# Mutating a minibinder against an archaeal PRC-barrel domain protein

Target, an archaeal PRC-barrel domain protein (possibly one domain of it): MAKVFAKNLSSKQVMTTDGTELGTLYNITMDLDTSELVDLMIKPDMNVDTSDFQKDDQYILLPFESVRAIKDYIVVDKKIAKGMQSAE

Starting minibinder, 72 residues: SKSDKEFQREILNLLKQISAAEVAGESTSRLRVQLRATIDEYRAALRRRGAGGRLLFVFKLDQPIFIALPDQ

Modelled complex:
């Protein structure tokens, strides 16, 4: 378990493991009962097809468990980002 | 009674104090007790108005708050 300052994640670009850029990180949500991170709120890039994602207003919501790496980019698993994990 | 905005502000301030104590190498135990008490109070207030379910807090990413990343 690694700790980072929230400001170090500010405006990082988000991409899938297959190299598709999704957009920029806007906010993160936390479940206050469990202290677990729940969702990334992403401002999608202009040409991104958002039809398969959960949406909140102009943002897409990716489950935090989809995150595979946090470096210069936040890298997410495409299937988990679209909510396909629940079958497993 | 306390509003959602007031609860979220208190939770934010406690999280900032906890993060500052961690950077300073200081104990966070008293602050974490206060945080739990505030969260429990907020959950109780939400239940009284019928707003059950998950209690979510939205991090504003411009704040000096540590977040714990699970191992990937």
């Amino acid at each position: 378990m690694a700790k980072v300052f929230a400001k170090n994640l500010s405006s990082k670009q988000v991409m899938t493991t297959d190299g598709t850029e999704l957009g920029t990180l806007y906010n993160i949500t936390m479940d206050l009962d469990t202290s677990e991170l729940v969702d990334l709120m992403i401002k999608p890039d202009m040409n991104v097809d958002t039809s398969d994602f959960q949406k909140d207003d102009q943002y897409i919501l990716l489950p935090f468990e989809s995150v595979r790496a946090i470096k210069d980019y936040i890298v997410v698993d495409k299937k988990i980002a679209k909510g396909m994990q629940s079958a497993e | 009674s306390k509003s959602d905005k007031e609860f979220q502000r208190e939770i934010l301030n406690l999280l900032k104090q906890i993060s500052a104590a961690e950077v300073a190498g200081e104990s966070t135990s008293r602050l974490r007790v206060q945080l739990r008490a505030t969260i429990d109070e907020y959950r109780a207030a939400l239940r009284r108005r019928g707003a059950g379910g998950r209690l979510l807090f939205v991090f504003k990413l411009d704040q000096p708050i540590f977040i714990a990343l699970p191992d990937q």

The binder's first strand pairs with the backbone at target Ile28 and Met30, and its second with target Ala2 and Val4. Its helices reach target Lys3, Phe5, Leu32 and Asp33.

All structures and binding effects here are model predictions, and experiments might show something different. Each trial mutates the current lead, initially the starting design. Residues belong to the binder unless marked as the target's.

## Trial 1: Leu69 to Phe, Pro70 to Val

Q: Second-strand Leu69 lies against target Val4, Phe64 and Ile70, and loop residue Pro70 meets target Phe64. How do phenylalanine and valine compare?

A: They underperform in silico, and the binder cannot be placed reliably, so no contacts explain the result.

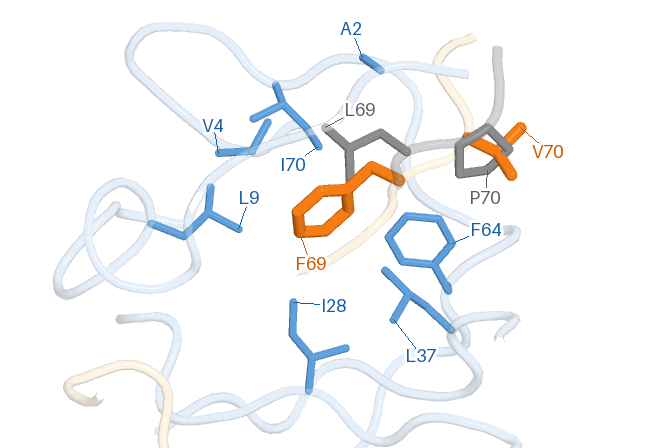
Leu69 to Phe and Pro70 to Val, with old side chains gray, new ones orange, and target residues including Val4, Phe64 and Ile70 blue. Here and below, any dashes link polar atoms that lie close in one sampled model; a bond that most other predictions lack is treated as absent in the text.

## Trial 2: Phe59 to Ile, Asp71 to Asn

Q: First-strand Phe59 touches target Ile28 and Met30, while Asp71, in the tail, hydrogen-bonds to the backbone of target Met1. What follows from removing a ring and a charge?

A: Computed binding goes up sharply, and this becomes the current lead. The hydrogen bonds persist, and Ile59 still touches target Met30. Beta-branched isoleucine may suit the strand, though neither mutation is tested alone.

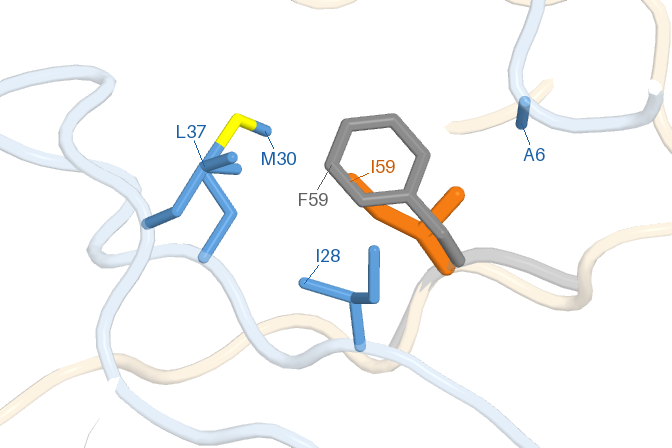
Phe59 to Ile near target Ile28 and Met30.

## Trial 3: Arg43 to Val, Val58 to Thr

Q: Second-helix Arg43 forms a salt bridge with target Asp33, and first-strand Val58 rests on target Asn27. What do valine and threonine do?

A: Predicted binding is about level, so the lead stays. Val43 and Tyr42 now meet target Leu32, perhaps offsetting the lost bridge, while Thr58 keeps valine's contact.

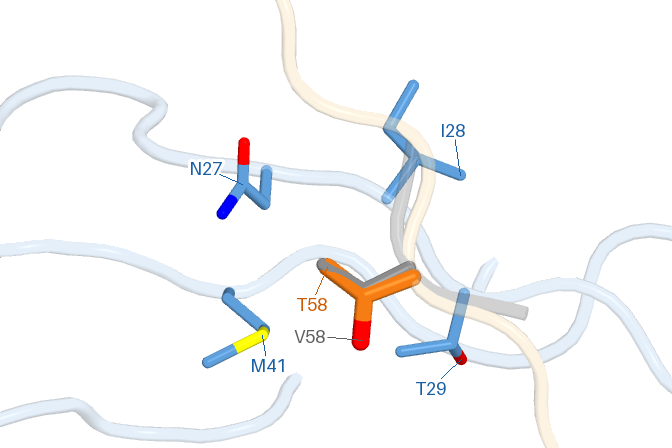
Val58 to Thr near target Asn27 and Thr29.

## Trial 4: Arg54 to Thr, Ile65 to Phe

Q: In the loops, Arg54 bridges to target Asp31 and touches target Val38, while Ile65 pairs its backbone with target Ala6. What happens with threonine and phenylalanine?

A: The pair is predicted to impair binding severely. Phe65 keeps the backbone bond. Thr54 touches target Asp31 without a salt bridge, but that loss need not be the cause.

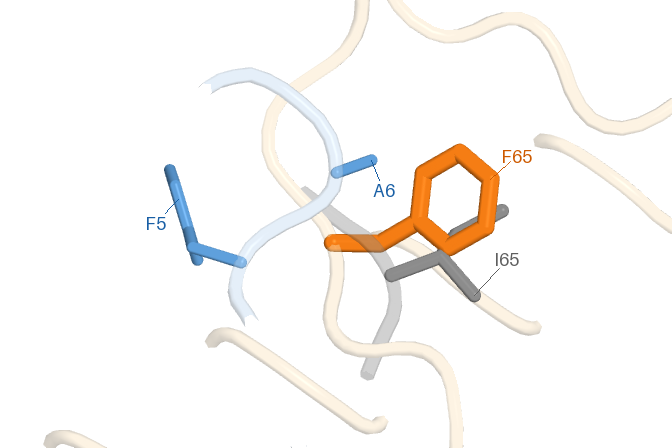
Ile65 to Phe near target Phe5 and Ala6.

## Trial 5: Ile65 to Ala, Gln72 to Met

Q: Ile65 bonds to target Ala6 through its backbone, and terminal Gln72 only grazes target Val67 and Arg68. Do their side chains matter?

A: Computed binding drops steeply, with no dependable bound arrangement. Isoleucine may help hold the loop extended, though Met72 could also be responsible.

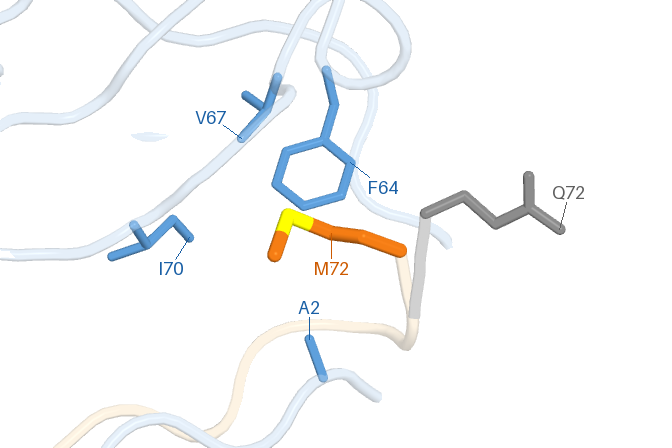
Gln72 to Met near target Phe64, Val67 and Ile70.

## Trial 6: Leu56 to Lys, Leu69 to His

Q: First-strand Leu56 contacts target Asp31 and Val38, and Leu69 contacts target Val4 and Ile70. How do polar replacements fare?

A: They underperform badly in silico. Lys56 gains a salt bridge to target Asp39, but His69 leaves target Val4. Lost hydrophobic packing may outweigh the new charge pair.

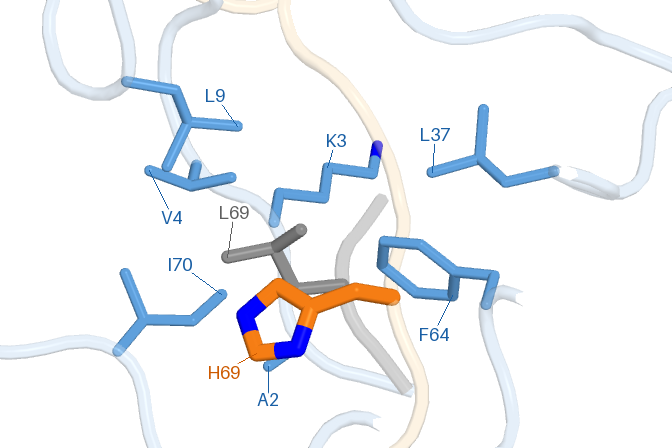
Leu69 to His near target Ala2, Val4 and Ile70.

## Trial 7: Leu55 to His, Ile67 to Phe

Q: Loop residue Leu55 packs against target Leu32 and second-strand Ile67 against target Val4, each also pairing backbones. What if both carry rings?

A: Computed binding falls far, and no trustworthy complex emerges. Polarity at 55 or bulk at 67 might disturb the pairing.

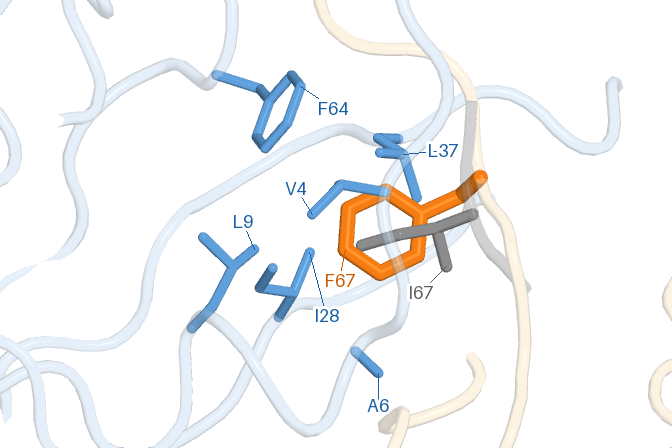
Ile67 to Phe near target Val4, Leu37 and Phe64.

## Trial 8: Ile39 to Gln, Phe66 to Leu

Q: Second-helix Ile39 touches target Leu32, and second-strand Phe66 covers target Val4 and Phe5. What do glutamine and leucine bring?

A: They are predicted to impair binding. Leu66 keeps those contacts, and Gln39 adds hydrogen bonds to target Ser35 and the target Leu32 backbone. These may not repay the cost of taking an amide out of water.

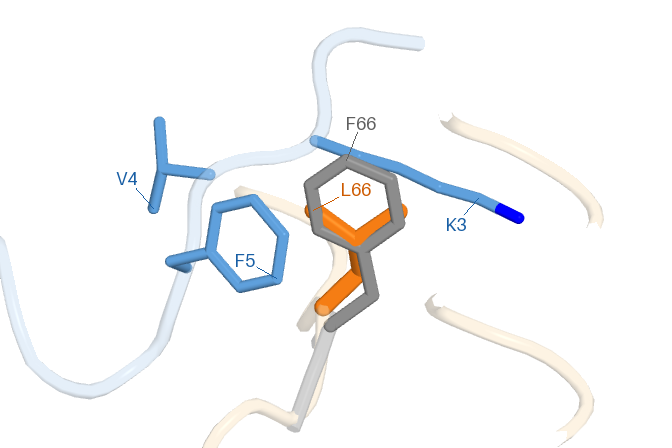
Phe66 to Leu near target Lys3, Val4 and Phe5.

## Trial 9: Arg54 to Pro, Gln63 to Met

Q: Arg54 pairs with target Asp31, while loop residue Gln63 skims target Ala6 and Lys7. What if both become nonpolar?

A: Computed binding hardly moves, and the lead is unchanged. Pro54 and Met63 scarcely reach the target. The salt bridge thus seems dispensable, which casts suspicion on Phe65 in trial 4.

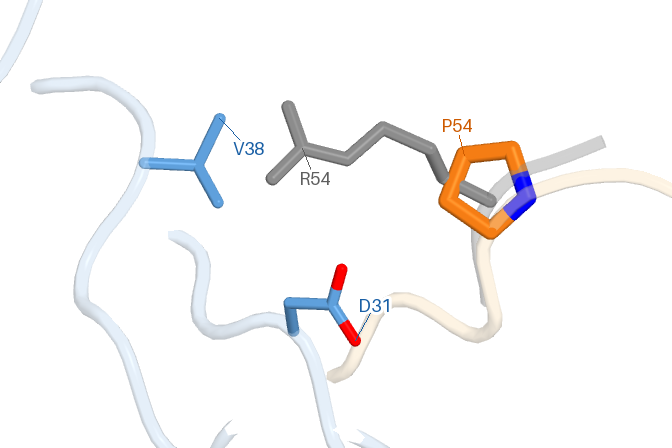
Arg54 to Pro near target Asp31 and Val38.

## Trial 10: Phe66 to Leu, Leu69 to Tyr

Q: Phe66 touches target Val4 and Phe5, and Leu69 touches target Val4 and Ile70. What if the strand's aromatic residue sits at 69 instead?

A: The variant outperforms in silico and becomes the current lead. Leu66 meets target Lys3 and Phe5, while Tyr69 adds target Ala2, Lys3 and Phe64 to leucine's contacts. That wider coverage plausibly helps. Phe69 in trial 1 differed in lacking the hydroxyl and coming with Val70.

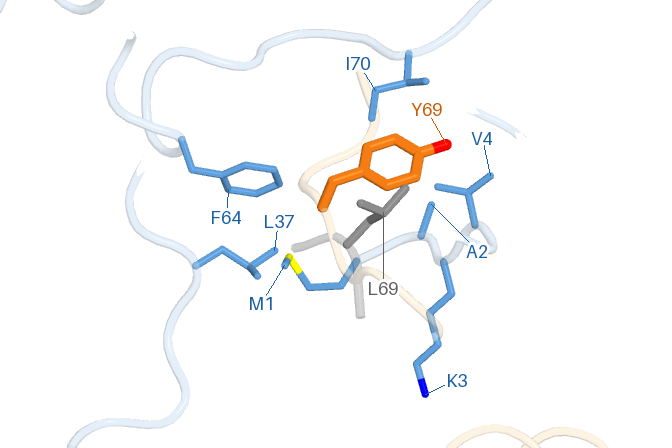
Leu69 to Tyr near target Val4, Phe64 and Ile70.

## Trial 11: Phe57 to Leu, Gln63 to Glu

Q: First-strand Phe57 touches target Leu32 and pairs with the backbone of target Met30. Gln63 now pairs likewise with target Lys7. How do leucine and glutamate perform?

A: Computed binding goes down. These contacts all survive, leaving the decline unexplained.

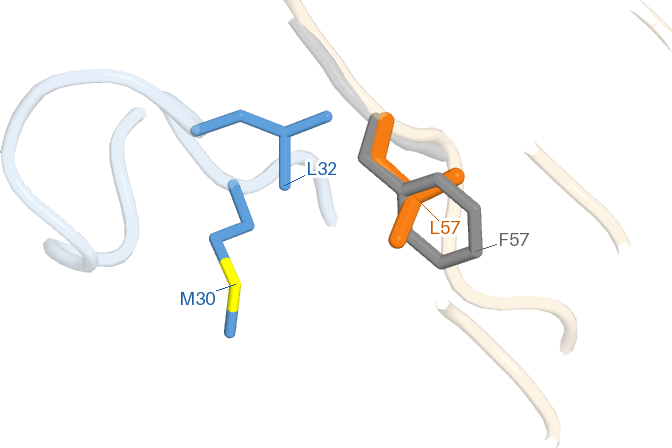
Phe57 to Leu near target Met30 and Leu32.

## Trial 12: Ile59 to Met

Q: Ile59 shares a backbone bond with target Ile28 and leans on target Met30. What does a longer, unbranched side chain do?

A: It is predicted to impair binding greatly. Met59 keeps the bond but not the packing, and Ile67 loses target Phe64. Isoleucine's compact, branched shape probably supports this strand better than flexible methionine.

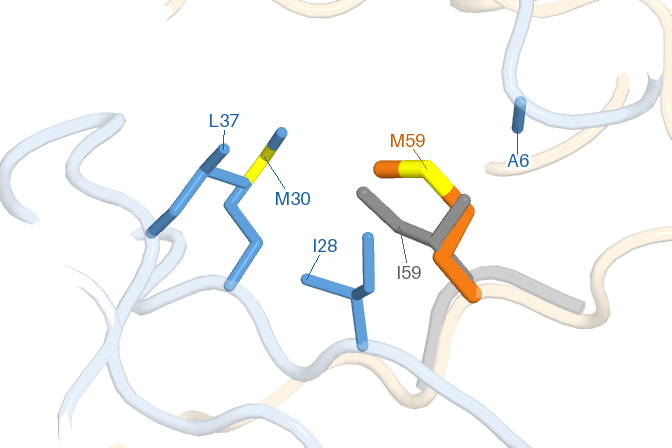
Ile59 to Met near target Ile28, Met30 and Leu37.

## Trial 13: Arg43 to Lys, Pro64 to Ile

Q: Arg43 bridges to target Asp33, and loop residue Pro64 sits against target Phe5 and Lys7. What comes of lysine and isoleucine?

A: The design underperforms by a wide margin in silico. Lys43 preserves the bridge, while Ile64 shifts to target Ala6. Losing proline's rigidity is a plausible cause, though it is not isolated.

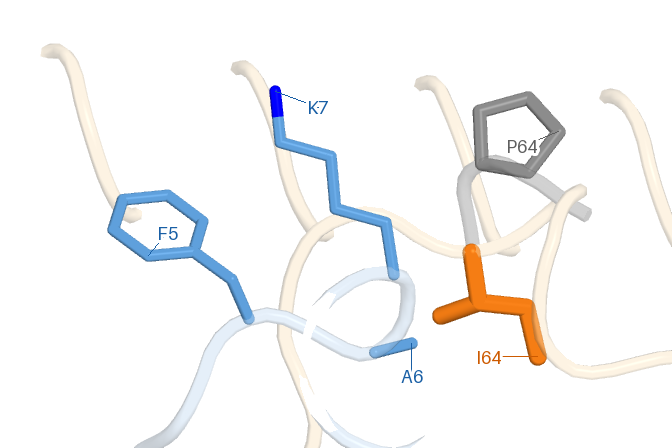
Pro64 to Ile near target Phe5, Ala6 and Lys7.

## Trial 14: Arg36 to Lys

Q: Second-helix Arg36 hydrogen-bonds to target Ser35 and the backbone of target Leu32. How does another positive residue compare?

A: Computed binding declines. Lys36 makes no lasting target contact, suggesting that arginine's reach and forked hydrogen-bonding group matter beyond its charge.

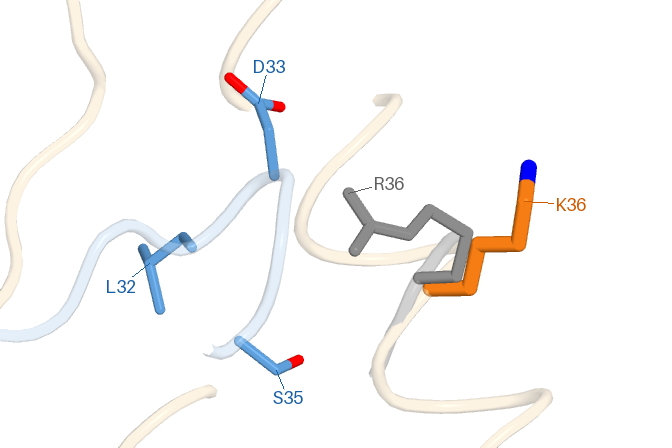
Arg36 to Lys near target Leu32, Asp33 and Ser35.

## Trial 15: Ile39 to Met, Phe57 to Leu

Q: Ile39 and Phe57 both press against target Leu32. What happens with other hydrophobic shapes?

A: They underperform in silico. Both still reach target Leu32, but Arg36 loses its bond to that residue's backbone. Leu57 also features in trial 11, hinting at a preference for the ring without proving it.

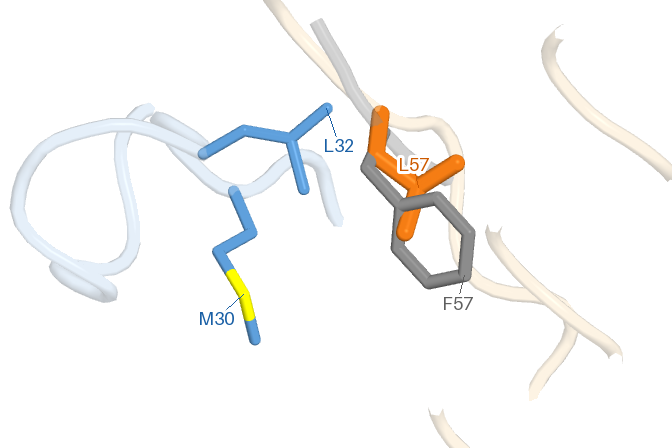
Phe57 to Leu beside target Met30 and Leu32.

## Trial 16: Leu61 to Met, Leu66 to His

Q: Loop residue Leu61 nestles among target Ala6, Leu9, Ser10, Leu25 and Tyr26. Leu66 touches target Lys3 and Phe5. What do methionine and histidine change?

A: The mutations are predicted to impair binding. Met61 trades target Leu9 and Tyr26 for target Asn27 and Ile28, while His66 keeps leucine's partners. Either altered fit or added polarity could be responsible.

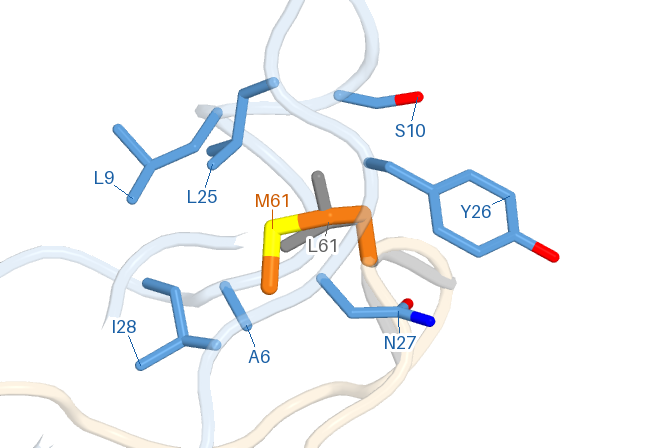
Leu61 to Met near target Leu9, Leu25 and Tyr26.

## Trial 17: Arg43 to Val

Q: Arg43 still forms its salt bridge with target Asp33. What does valine do alone?

A: It is predicted to improve binding and joins the current lead. Val43 and Tyr42 settle against target Leu32, and Arg47 takes over the bridge, so the helix seems to gain packing while keeping a charge pair. Thr58 or the different background may have masked this in trial 3.

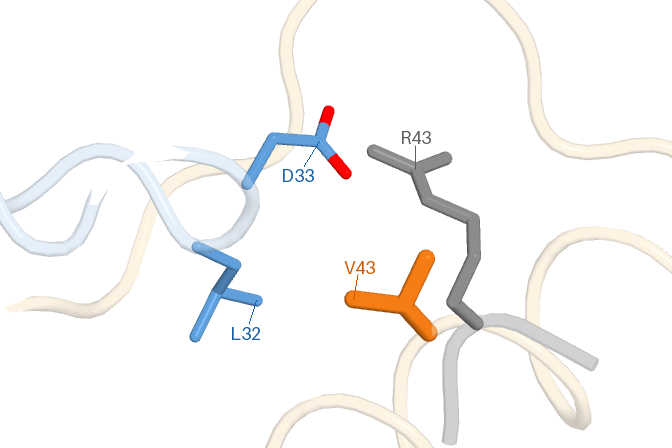
Arg43 to Val near target Leu32 and Asp33.

## Trial 18: Glu22 to Leu, Arg36 to Glu

Q: First-helix Glu22 bridges to target Lys3. Arg36 bonds to target Ser35 and the backbone of target Leu32 and Asp33. What if one charge is removed and the other reversed?

A: Computed binding goes down. Neither new residue holds a stable target contact, and target Asp33 may repel Glu36.

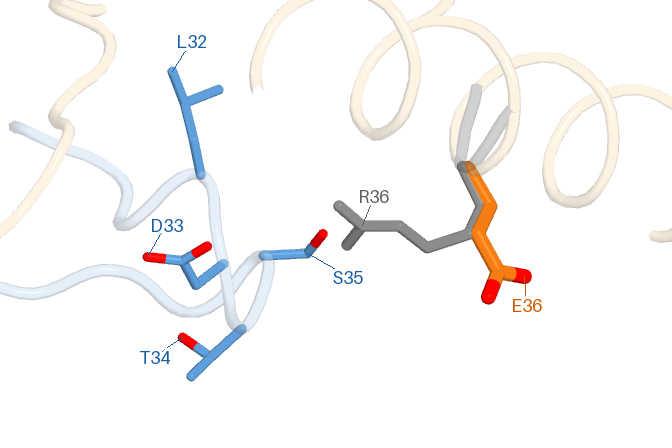
Arg36 to Glu near target Leu32, Asp33 and Ser35.

## Trial 19: Pro64 to Asp, Tyr69 to Leu

Q: Pro64 touches target Phe5 and Lys7, while Tyr69 spans a patch including target Val4, Phe64 and Ile70. How do aspartate and leucine fare?

A: They underperform in silico. Asp64 gains a salt bridge with target Lys7, but Leu69 no longer reaches target Lys3, Phe64, Val67 or Ala69. Reduced coverage or a looser loop may outweigh the bridge.

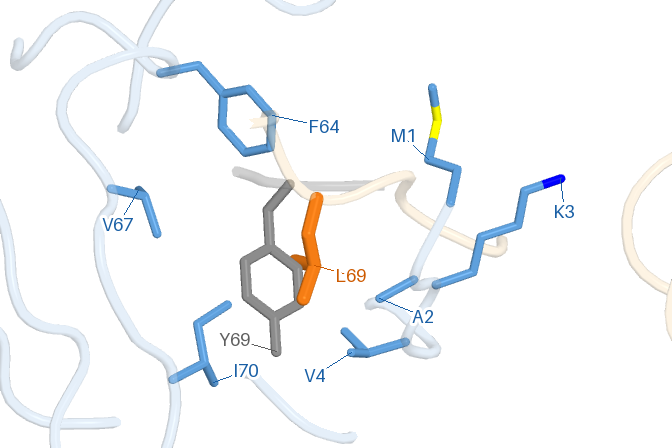
Tyr69 to Leu near target Val4, Phe64 and Ile70.

## What this target wants from a binder

The best design comes from trial 17 and far outperforms the start in silico, with a confidently modelled interface. It carries Arg43 to Val, Phe59 to Ile, Phe66 to Leu, Leu69 to Tyr and Asp71 to Asn.

Final sequence: SKSDKEFQREILNLLKQISAAEVAGESTSRLRVQLRATIDEYVAALRRRGAGGRLLFVIKLDQPILIAYPNQ

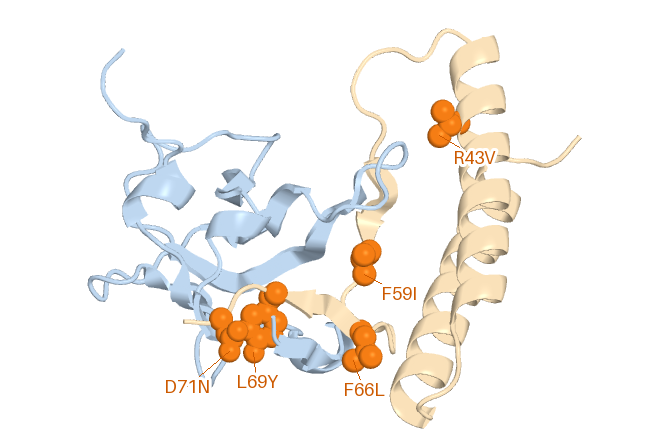
The final complex, with the target pale blue, the binder pale orange and side chains that differ from the start as orange spheres.

The predictions favor backbone pairing along both target strands, through binder positions 55, 57 and 59 on one side and 65, 67 and 69 on the other. Single mutations give the clearest preferences: branched isoleucine over methionine at 59, hydrogen-bonding arginine over lysine at 36, and nonpolar valine over arginine at 43, beside target Leu32.

More tentatively, paired mutations favor broad Tyr69, aromatic Phe57, rigid Pro64 and aliphatic side chains at 39, 55, 56, 61, 65 and 67. The predictions argue against trading this packing for polar groups, even when a new hydrogen bond or salt bridge appears.